The target is an Ead/Ea22-like family protein from Citrobacter. Its binding site is a mostly helical surface near the C-terminal end of the sequence shown, where hydrophobic side chains lie among polar and charged ones.

Target sequence: MSVKRYELCHLGGGLYSMMEDSDGEFVRYEDHTLLEQKLTDMAVQLANAESKCSELAAENSALKATCDDRRTFIMNGVQLGYIKVPTVDTDPALETIRIAVSPQEPTPVTDTFLAEVRAQGVDYAIDHLNKIFDAKEDIGEPIRALEWLAQAIRKGAAL

The starting design is a helical minibinder of 93 residues: SDDDEAENQRVLELILVLLLQNLQELIANSGGTSPEAIEADEEALRNLTFLYKFAAKTVKPDNEVGQALLEQVRQALDDFERLIQIMKAIAAQ

The predicted pose of the binder on its target:
């Protein structure tokens, strides 16, 4: 936030004027009044922002409860063939998925596994888009955004 | 073909669900007010917005599941953007 500052300056020929000067000692009264109004408005905005942060924290708690059902979505993605389970034939993947849908303790190994399954869903989407949009169609931005998403999902699983 | 278009719509639905899950995690785990946290969140917002716009242009109007997912993603993007603006306002004090 900036307010113009002024200083008395000699213009030549005996003429003086109040000129803008970043080191000047004067401000206009109306600018001082406006600055006071802005400070008051900022204090109100801060109070509103703090209230909004509290509201968003409550919404985040509700969204986290909704996201606890995302494990059910991942299992549906596996059943629909969008997502391949890395070790289905050897077993523990199905047990891991069953444990993951139980509402209980955090499971870092399960969470890492589910992140890789989700990232493979993104990789599948990338492969699909590259197959069906020919080289003349510019889908480079969506592809790069999906690549970012896959990396973000995998990075979130890495500590 | 009709099979290809049905597969396209299923892939768009998958993209939207993965997008929504990532947004929900970003909102729940906001990085805070440091310049690095705000820049990471803004990068995420840019990428997820590109994906949303692509899906919104490509999901067919009669794909009821895809349209419902688009609306949920739109709302989550708005929420994420508002959260970023709040963090920037706090940081600017």

All structures and binding outcomes here are computed predictions, not laboratory measurements. At the start, binder helix 1 runs along the target from Arg118 to Ile132, while helix 2 lies mainly against the stretch from Glu141 to Trp148. Each mutant is built on and compared with the template, meaning the best design so far.

## Mutant 1: position 58

The predicted outcome of threonine 58 to leucine is a gain in binding to the target. Thr58, on binder helix 2, has no steady target contact, whereas leucine just reaches target Phe133. The binder shifts, and its Asn8 stops resting on target Ile132. Extra hydrophobic surface may help, although so light a touch is a thin explanation. This mutant becomes the template.

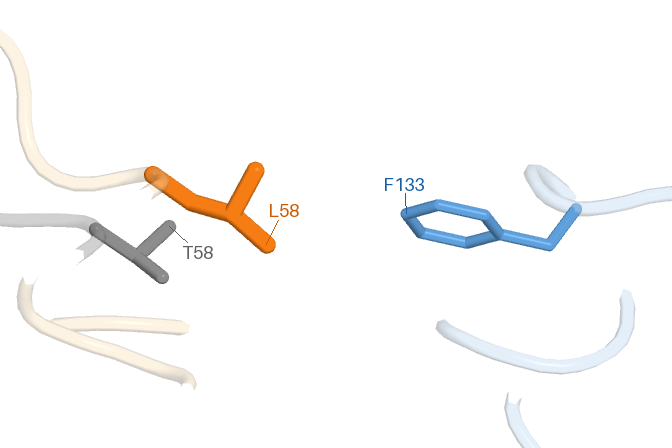
Threonine 58 to leucine beside target Phe133, with the old side chain in gray, the new one in orange and the target in blue. Dashes in these pictures mark polar contacts in a single prediction; some don't hold up in repeat predictions, and the text doesn't count them.

## Mutant 2: position 15

Isoleucine 15 to lysine on the binder sends predicted binding far below that of the template. Ile15, on helix 1, sits against target Ala125 and Leu146, and with lysine the binder cannot be placed reliably. The likely cause is the cost of burying a charge among nonpolar side chains. Ile15 stays.

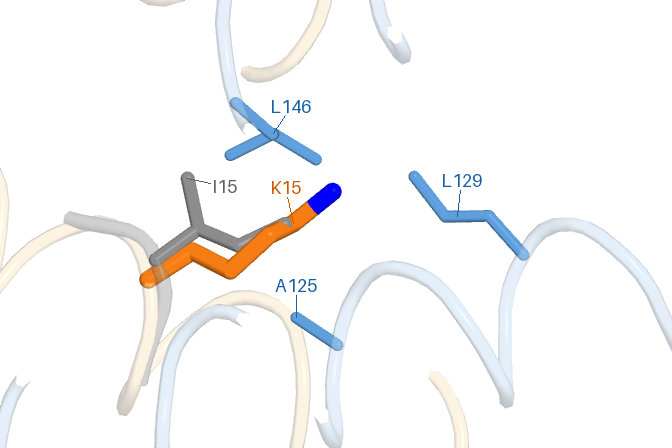
Isoleucine 15 to lysine, laid onto the template's pose, with target Ala125, Leu129 and Leu146.

## Mutant 3: position 54

Against the template, the phenylalanine 54 to tryptophan mutant ties on predicted affinity. Although the pose shifts, either ring at this helix 2 position lies against target Leu129 and Pro142. The larger ring appears to fit without finding any new partner. The template keeps Phe54.

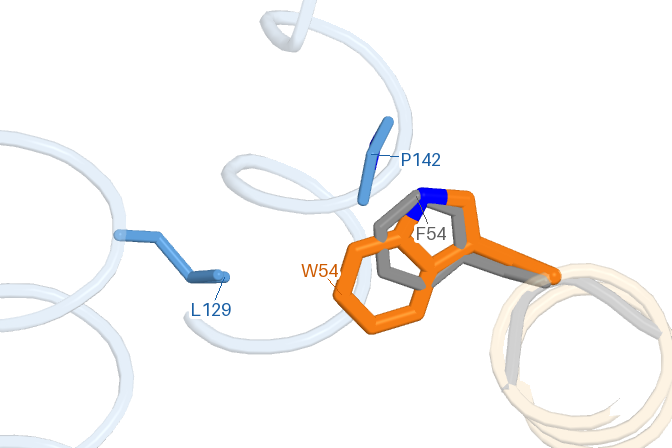
Phenylalanine 54 to tryptophan, overlaid in the new pose, with target Leu129 and Pro142.

## Mutant 4: position 19

With leucine 19 to phenylalanine, the binder is expected to bind worse. Before and after the edit, this helix 1 residue only grazes target Leu149, so the contacts do not explain the loss. The binder does move, possibly to accommodate the rigid ring. The edit is dropped.

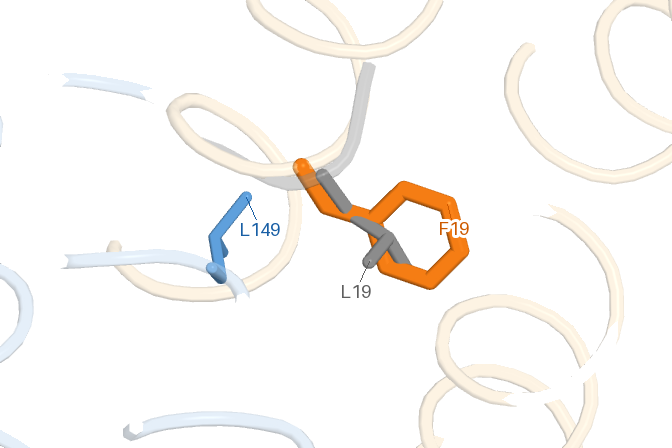
Leucine 19 to phenylalanine, overlaid in the new pose, beside target Leu149.

## Mutant 5: position 11

Valine 11 to glutamine results in a large loss of predicted binding. Val11, on helix 1, nestles against target Ala125 and His128, while the mutant has no dependable bound arrangement. A longer, polar side chain probably suits this close nonpolar contact poorly. Val11 is retained.

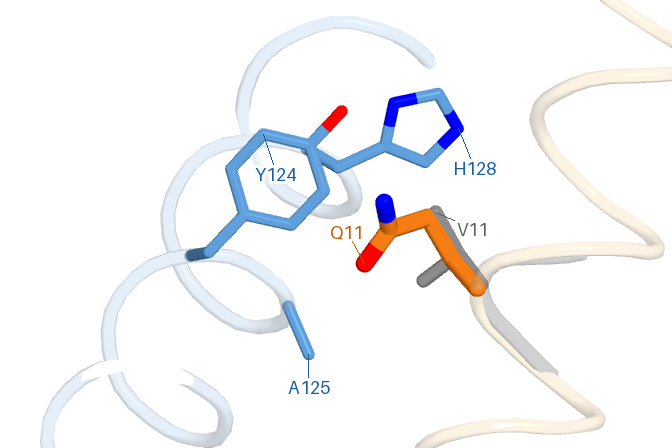
Valine 11 to glutamine, laid onto the template's pose, with target Tyr124, Ala125 and His128.

## Mutant 6: position 47

Asparagine 47 to tyrosine leaves modelled binding level with the template. The pose changes, but tyrosine on helix 2 meets target Ala145 and Trp148 just as asparagine does. An aromatic ring seems to offer no net advantage over the small amide here, and Asn47 stays.

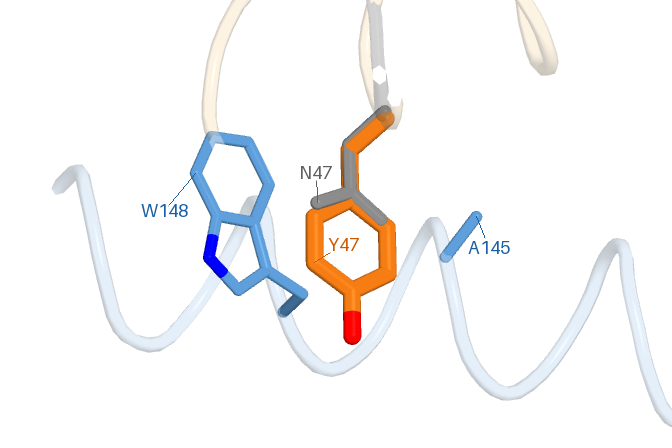
Asparagine 47 to tyrosine, overlaid in the new pose, with target Ala145 and Trp148.

## Mutant 7: positions 15 and 44

The mutant combining isoleucine 15 to phenylalanine with alanine 44 to valine loses heavily to the template on computed affinity. In the template, Ile15 contacts target Ala125 and Leu146, and Ala44 on helix 2 lies against target Trp148. The mutant's placement is too uncertain to assign contacts. Both edits add bulk, so crowding is plausible, but neither can be blamed individually. Neither is kept.

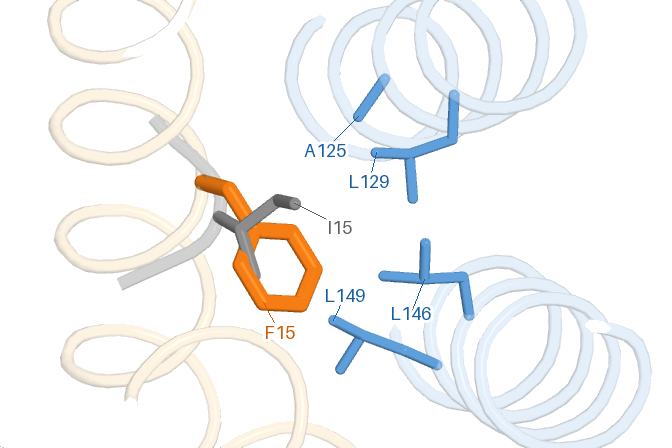
Isoleucine 15 to phenylalanine, laid onto the template's pose, with target Ala125, Leu129, Leu146 and Leu149.

## Mutant 8: position 50

With phenylalanine 50 to isoleucine, the binder is predicted to bind far better. Phe50, on helix 2, rests on target Glu141 and Pro142, whereas isoleucine meets Glu141 and Ala145. As the binder resettles, its Asn8 regains target Ile132 and its Gln21 no longer leans on target Arg118. The compact, branched side chain may let the helices seat more snugly. This mutant is the new template.

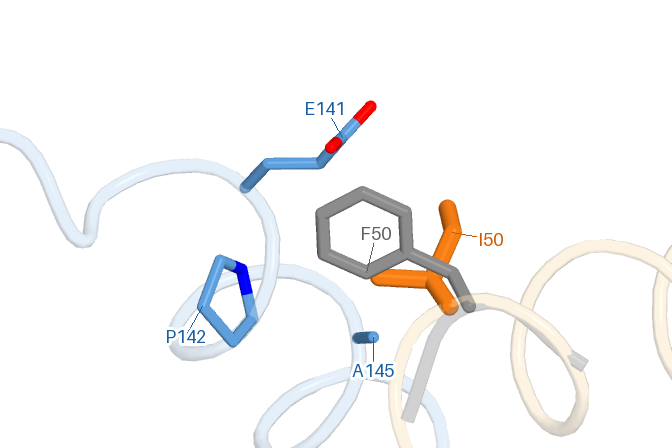
Phenylalanine 50 to isoleucine, overlaid in the new pose, with target Glu141, Pro142 and Ala145.

## Mutant 9: position 54

The computed outcome of phenylalanine 54 to threonine is a large loss of binding. In the current template the ring spans target Leu129, Phe133 and Pro142, but threonine reaches only Pro142. The pose shifts, and binder Ile15 parts from target Leu146. Since tryptophan is tolerated, this hydrophobic patch seems to need a large nonpolar side chain. Phe54 remains.

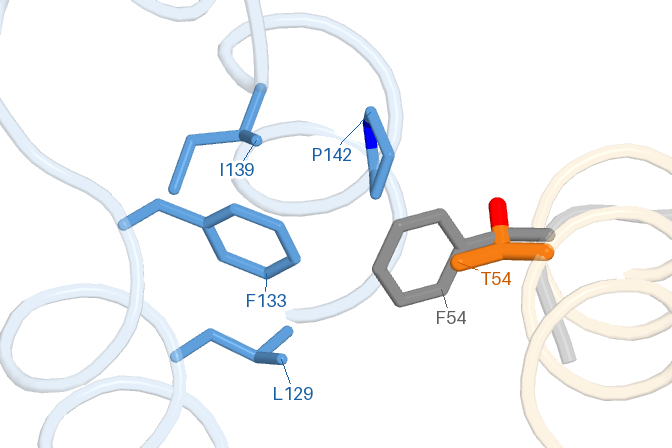
Phenylalanine 54 to threonine among target Leu129, Phe133, Ile139 and Pro142.

## Mutant 10: positions 19 and 48

Leucine 19 to serine together with leucine 48 to histidine raises predicted binding above the template's. The binder shifts, yet Ser19 still brushes target Leu149, and His48 on helix 2 takes over leucine's contact with target Trp148. Histidine may pair well with the tryptophan ring, or less bulk at position 19 may ease the fit, but the effects cannot be separated. Both edits enter the template.

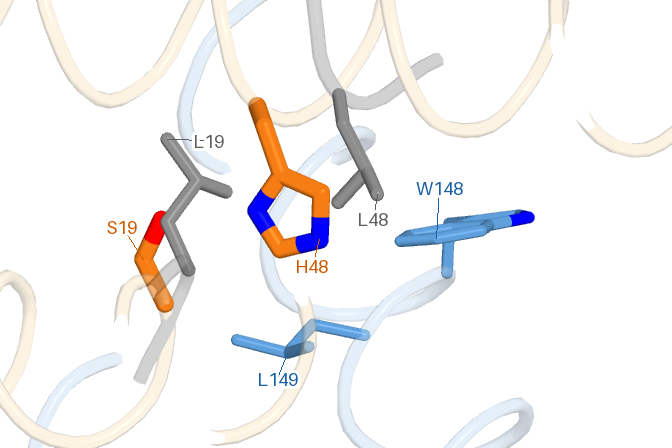
Leucine 48 to histidine and leucine 19 to serine, with target Trp148 and Leu149.

## Mutant 11: position 18

Against the template, the leucine 18 to glycine mutant loses on predicted affinity. Leu18, on helix 1, covers target Arg118, Gly121 and Val122, while glycine, in an altered pose, only skims target Leu149. Removing the side chain probably costs hydrophobic packing and may also loosen the binder helix. Leu18 is kept.

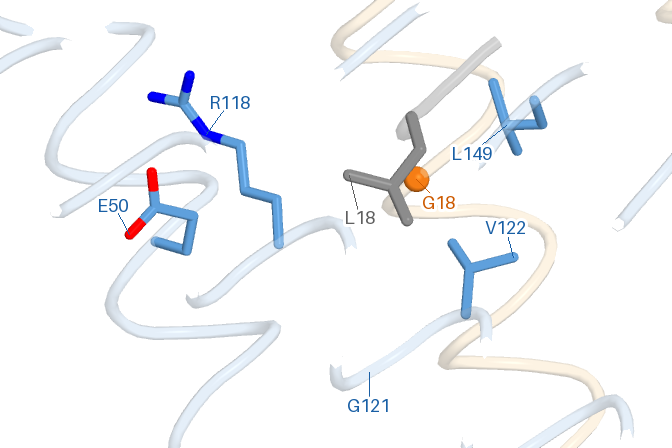
Leucine 18 to glycine, with the target's Glu50, Arg118, Gly121, Val122 and Leu149.

## Mutant 12: position 82

With arginine 82 to phenylalanine, the binder is expected to bind about as well as before. Arg82, on helix 3, makes no lasting contact with the target. Phenylalanine reaches target Met75, outside the main site, but this nonpolar contact apparently adds little. The template is unchanged.

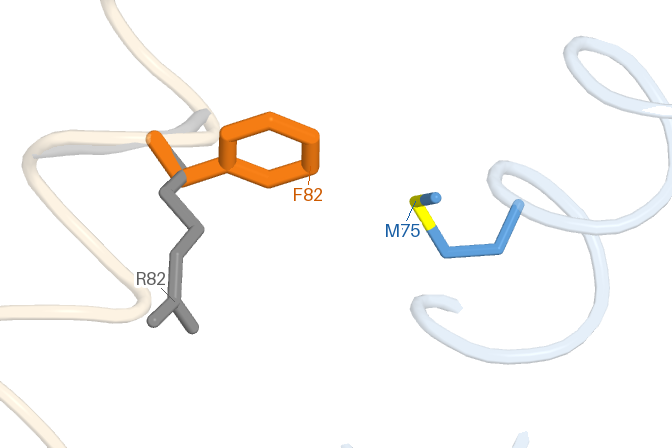
Arginine 82 to phenylalanine, overlaid in the new pose, beside target Met75.

## Mutant 13: positions 18 and 47

Leucine 18 to methionine plus asparagine 47 to phenylalanine yields no real change in predicted binding. Met18 keeps target Arg118 and Val122 but not Gly121, and Phe47 keeps target Ala145 and Trp148. In the shifted pose, binder Glu43 leaves Trp148. Methionine plausibly supplies much of leucine's hydrophobic cover, though the edits could also offset each other. Neither is carried forward.

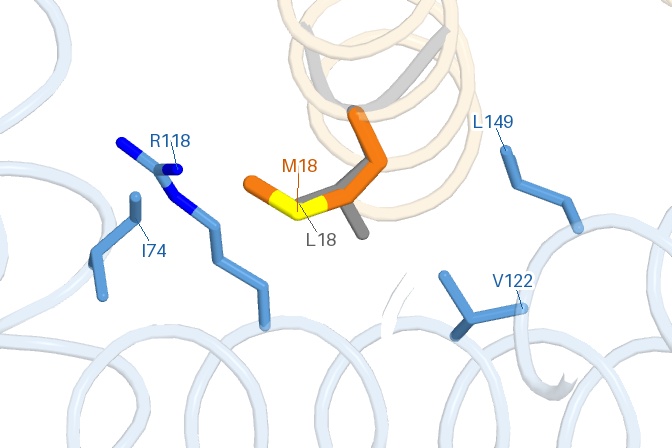
Leucine 18 to methionine, overlaid in the new pose, with target Ile74, Arg118, Val122 and Leu149.

## Mutant 14: positions 19 and 50

Serine 19 to glycine with isoleucine 50 to valine leaves computed binding flat relative to the template. Despite some movement, Gly19 stays in faint contact with target Leu149, and Val50, like Ile50 in this template, meets target Glu141, Pro142 and Ala145. This is consistent with a compact, branched residue sufficing at position 50, although valine is not tested alone. Ser19 and Ile50 stay.

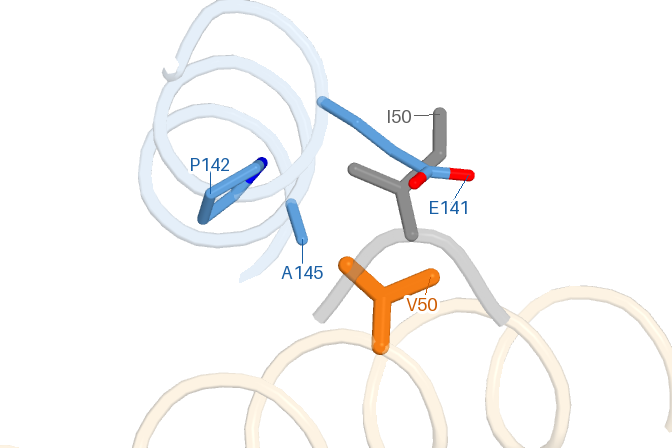
Isoleucine 50 to valine against target Glu141, Pro142 and Ala145.

## Mutant 15: position 15

As for isoleucine 15 to proline, the binder is predicted to end up binding worse. Proline retains the contacts with target Ala125 and Leu146, but the surrounding interface rearranges. Binder Leu18 trades target Gly121 and Val122 for Ile153, and binder Gln21 loses its hydrogen bond to target Arg118. On helix 2, Leu51 gains target Leu149 and Phe54 gains target Ile139. Proline lacks the backbone hydrogen bond donor that a helix uses, so it may distort helix 1. The edit is dropped.

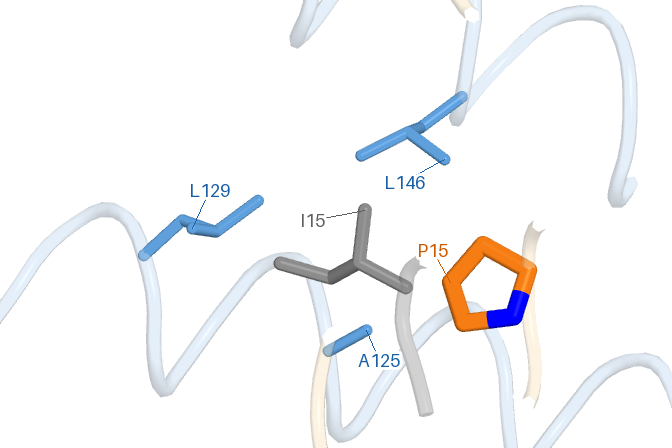
Isoleucine 15 to proline, with target Ala125, Leu129 and Leu146.

## The final design and what the target favors

The best design in the series is mutant 10, which is predicted to bind far better than the start, through a confidently modelled interface. It carries threonine 58 to leucine, phenylalanine 50 to isoleucine, leucine 19 to serine and leucine 48 to histidine.

Final sequence: SDDDEAENQRVLELILVLSLQNLQELIANSGGTSPEAIEADEEALRNHTILYKFAAKLVKPDNEVGQALLEQVRQALDDFERLIQIMKAIAAQ

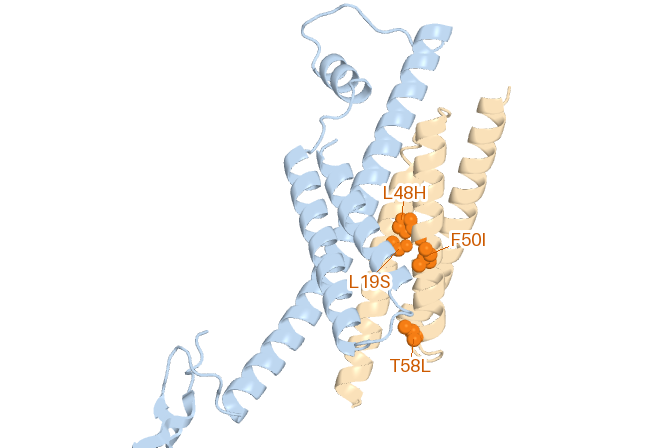
The whole final complex, with the target in pale blue, the binder in pale orange and side chains that differ from the start as orange spheres.

On binder helix 1, the predictions favor an aliphatic ridge: Val11 against target Ala125 and His128, Ile15 against target Ala125 and Leu146, and Leu18 across target Arg118, Gly121 and Val122. Binder Glu7, Asn8 and Gln21 flank it with hydrogen bonds to target Tyr124, His128 and Arg118, respectively, though no edit tests them.

On helix 2, they favor a large aromatic residue at position 54 for the patch around target Leu129 and Pro142, a compact branched one at 50, and leucine over threonine at 58. Binder Leu51, also untested, covers target Ala145 and Leu146. Histidine at 48, against target Trp148, and serine at 19 are supported only as a pair.

Aromatic rings at binder positions 47 and 82 bring no evident predicted benefit. The predictions argue against polarity or charge at 11 and 15, proline at 15, small side chains at 18 and 54, phenylalanine at 19 or 50, and enlarging 15 and 44 together.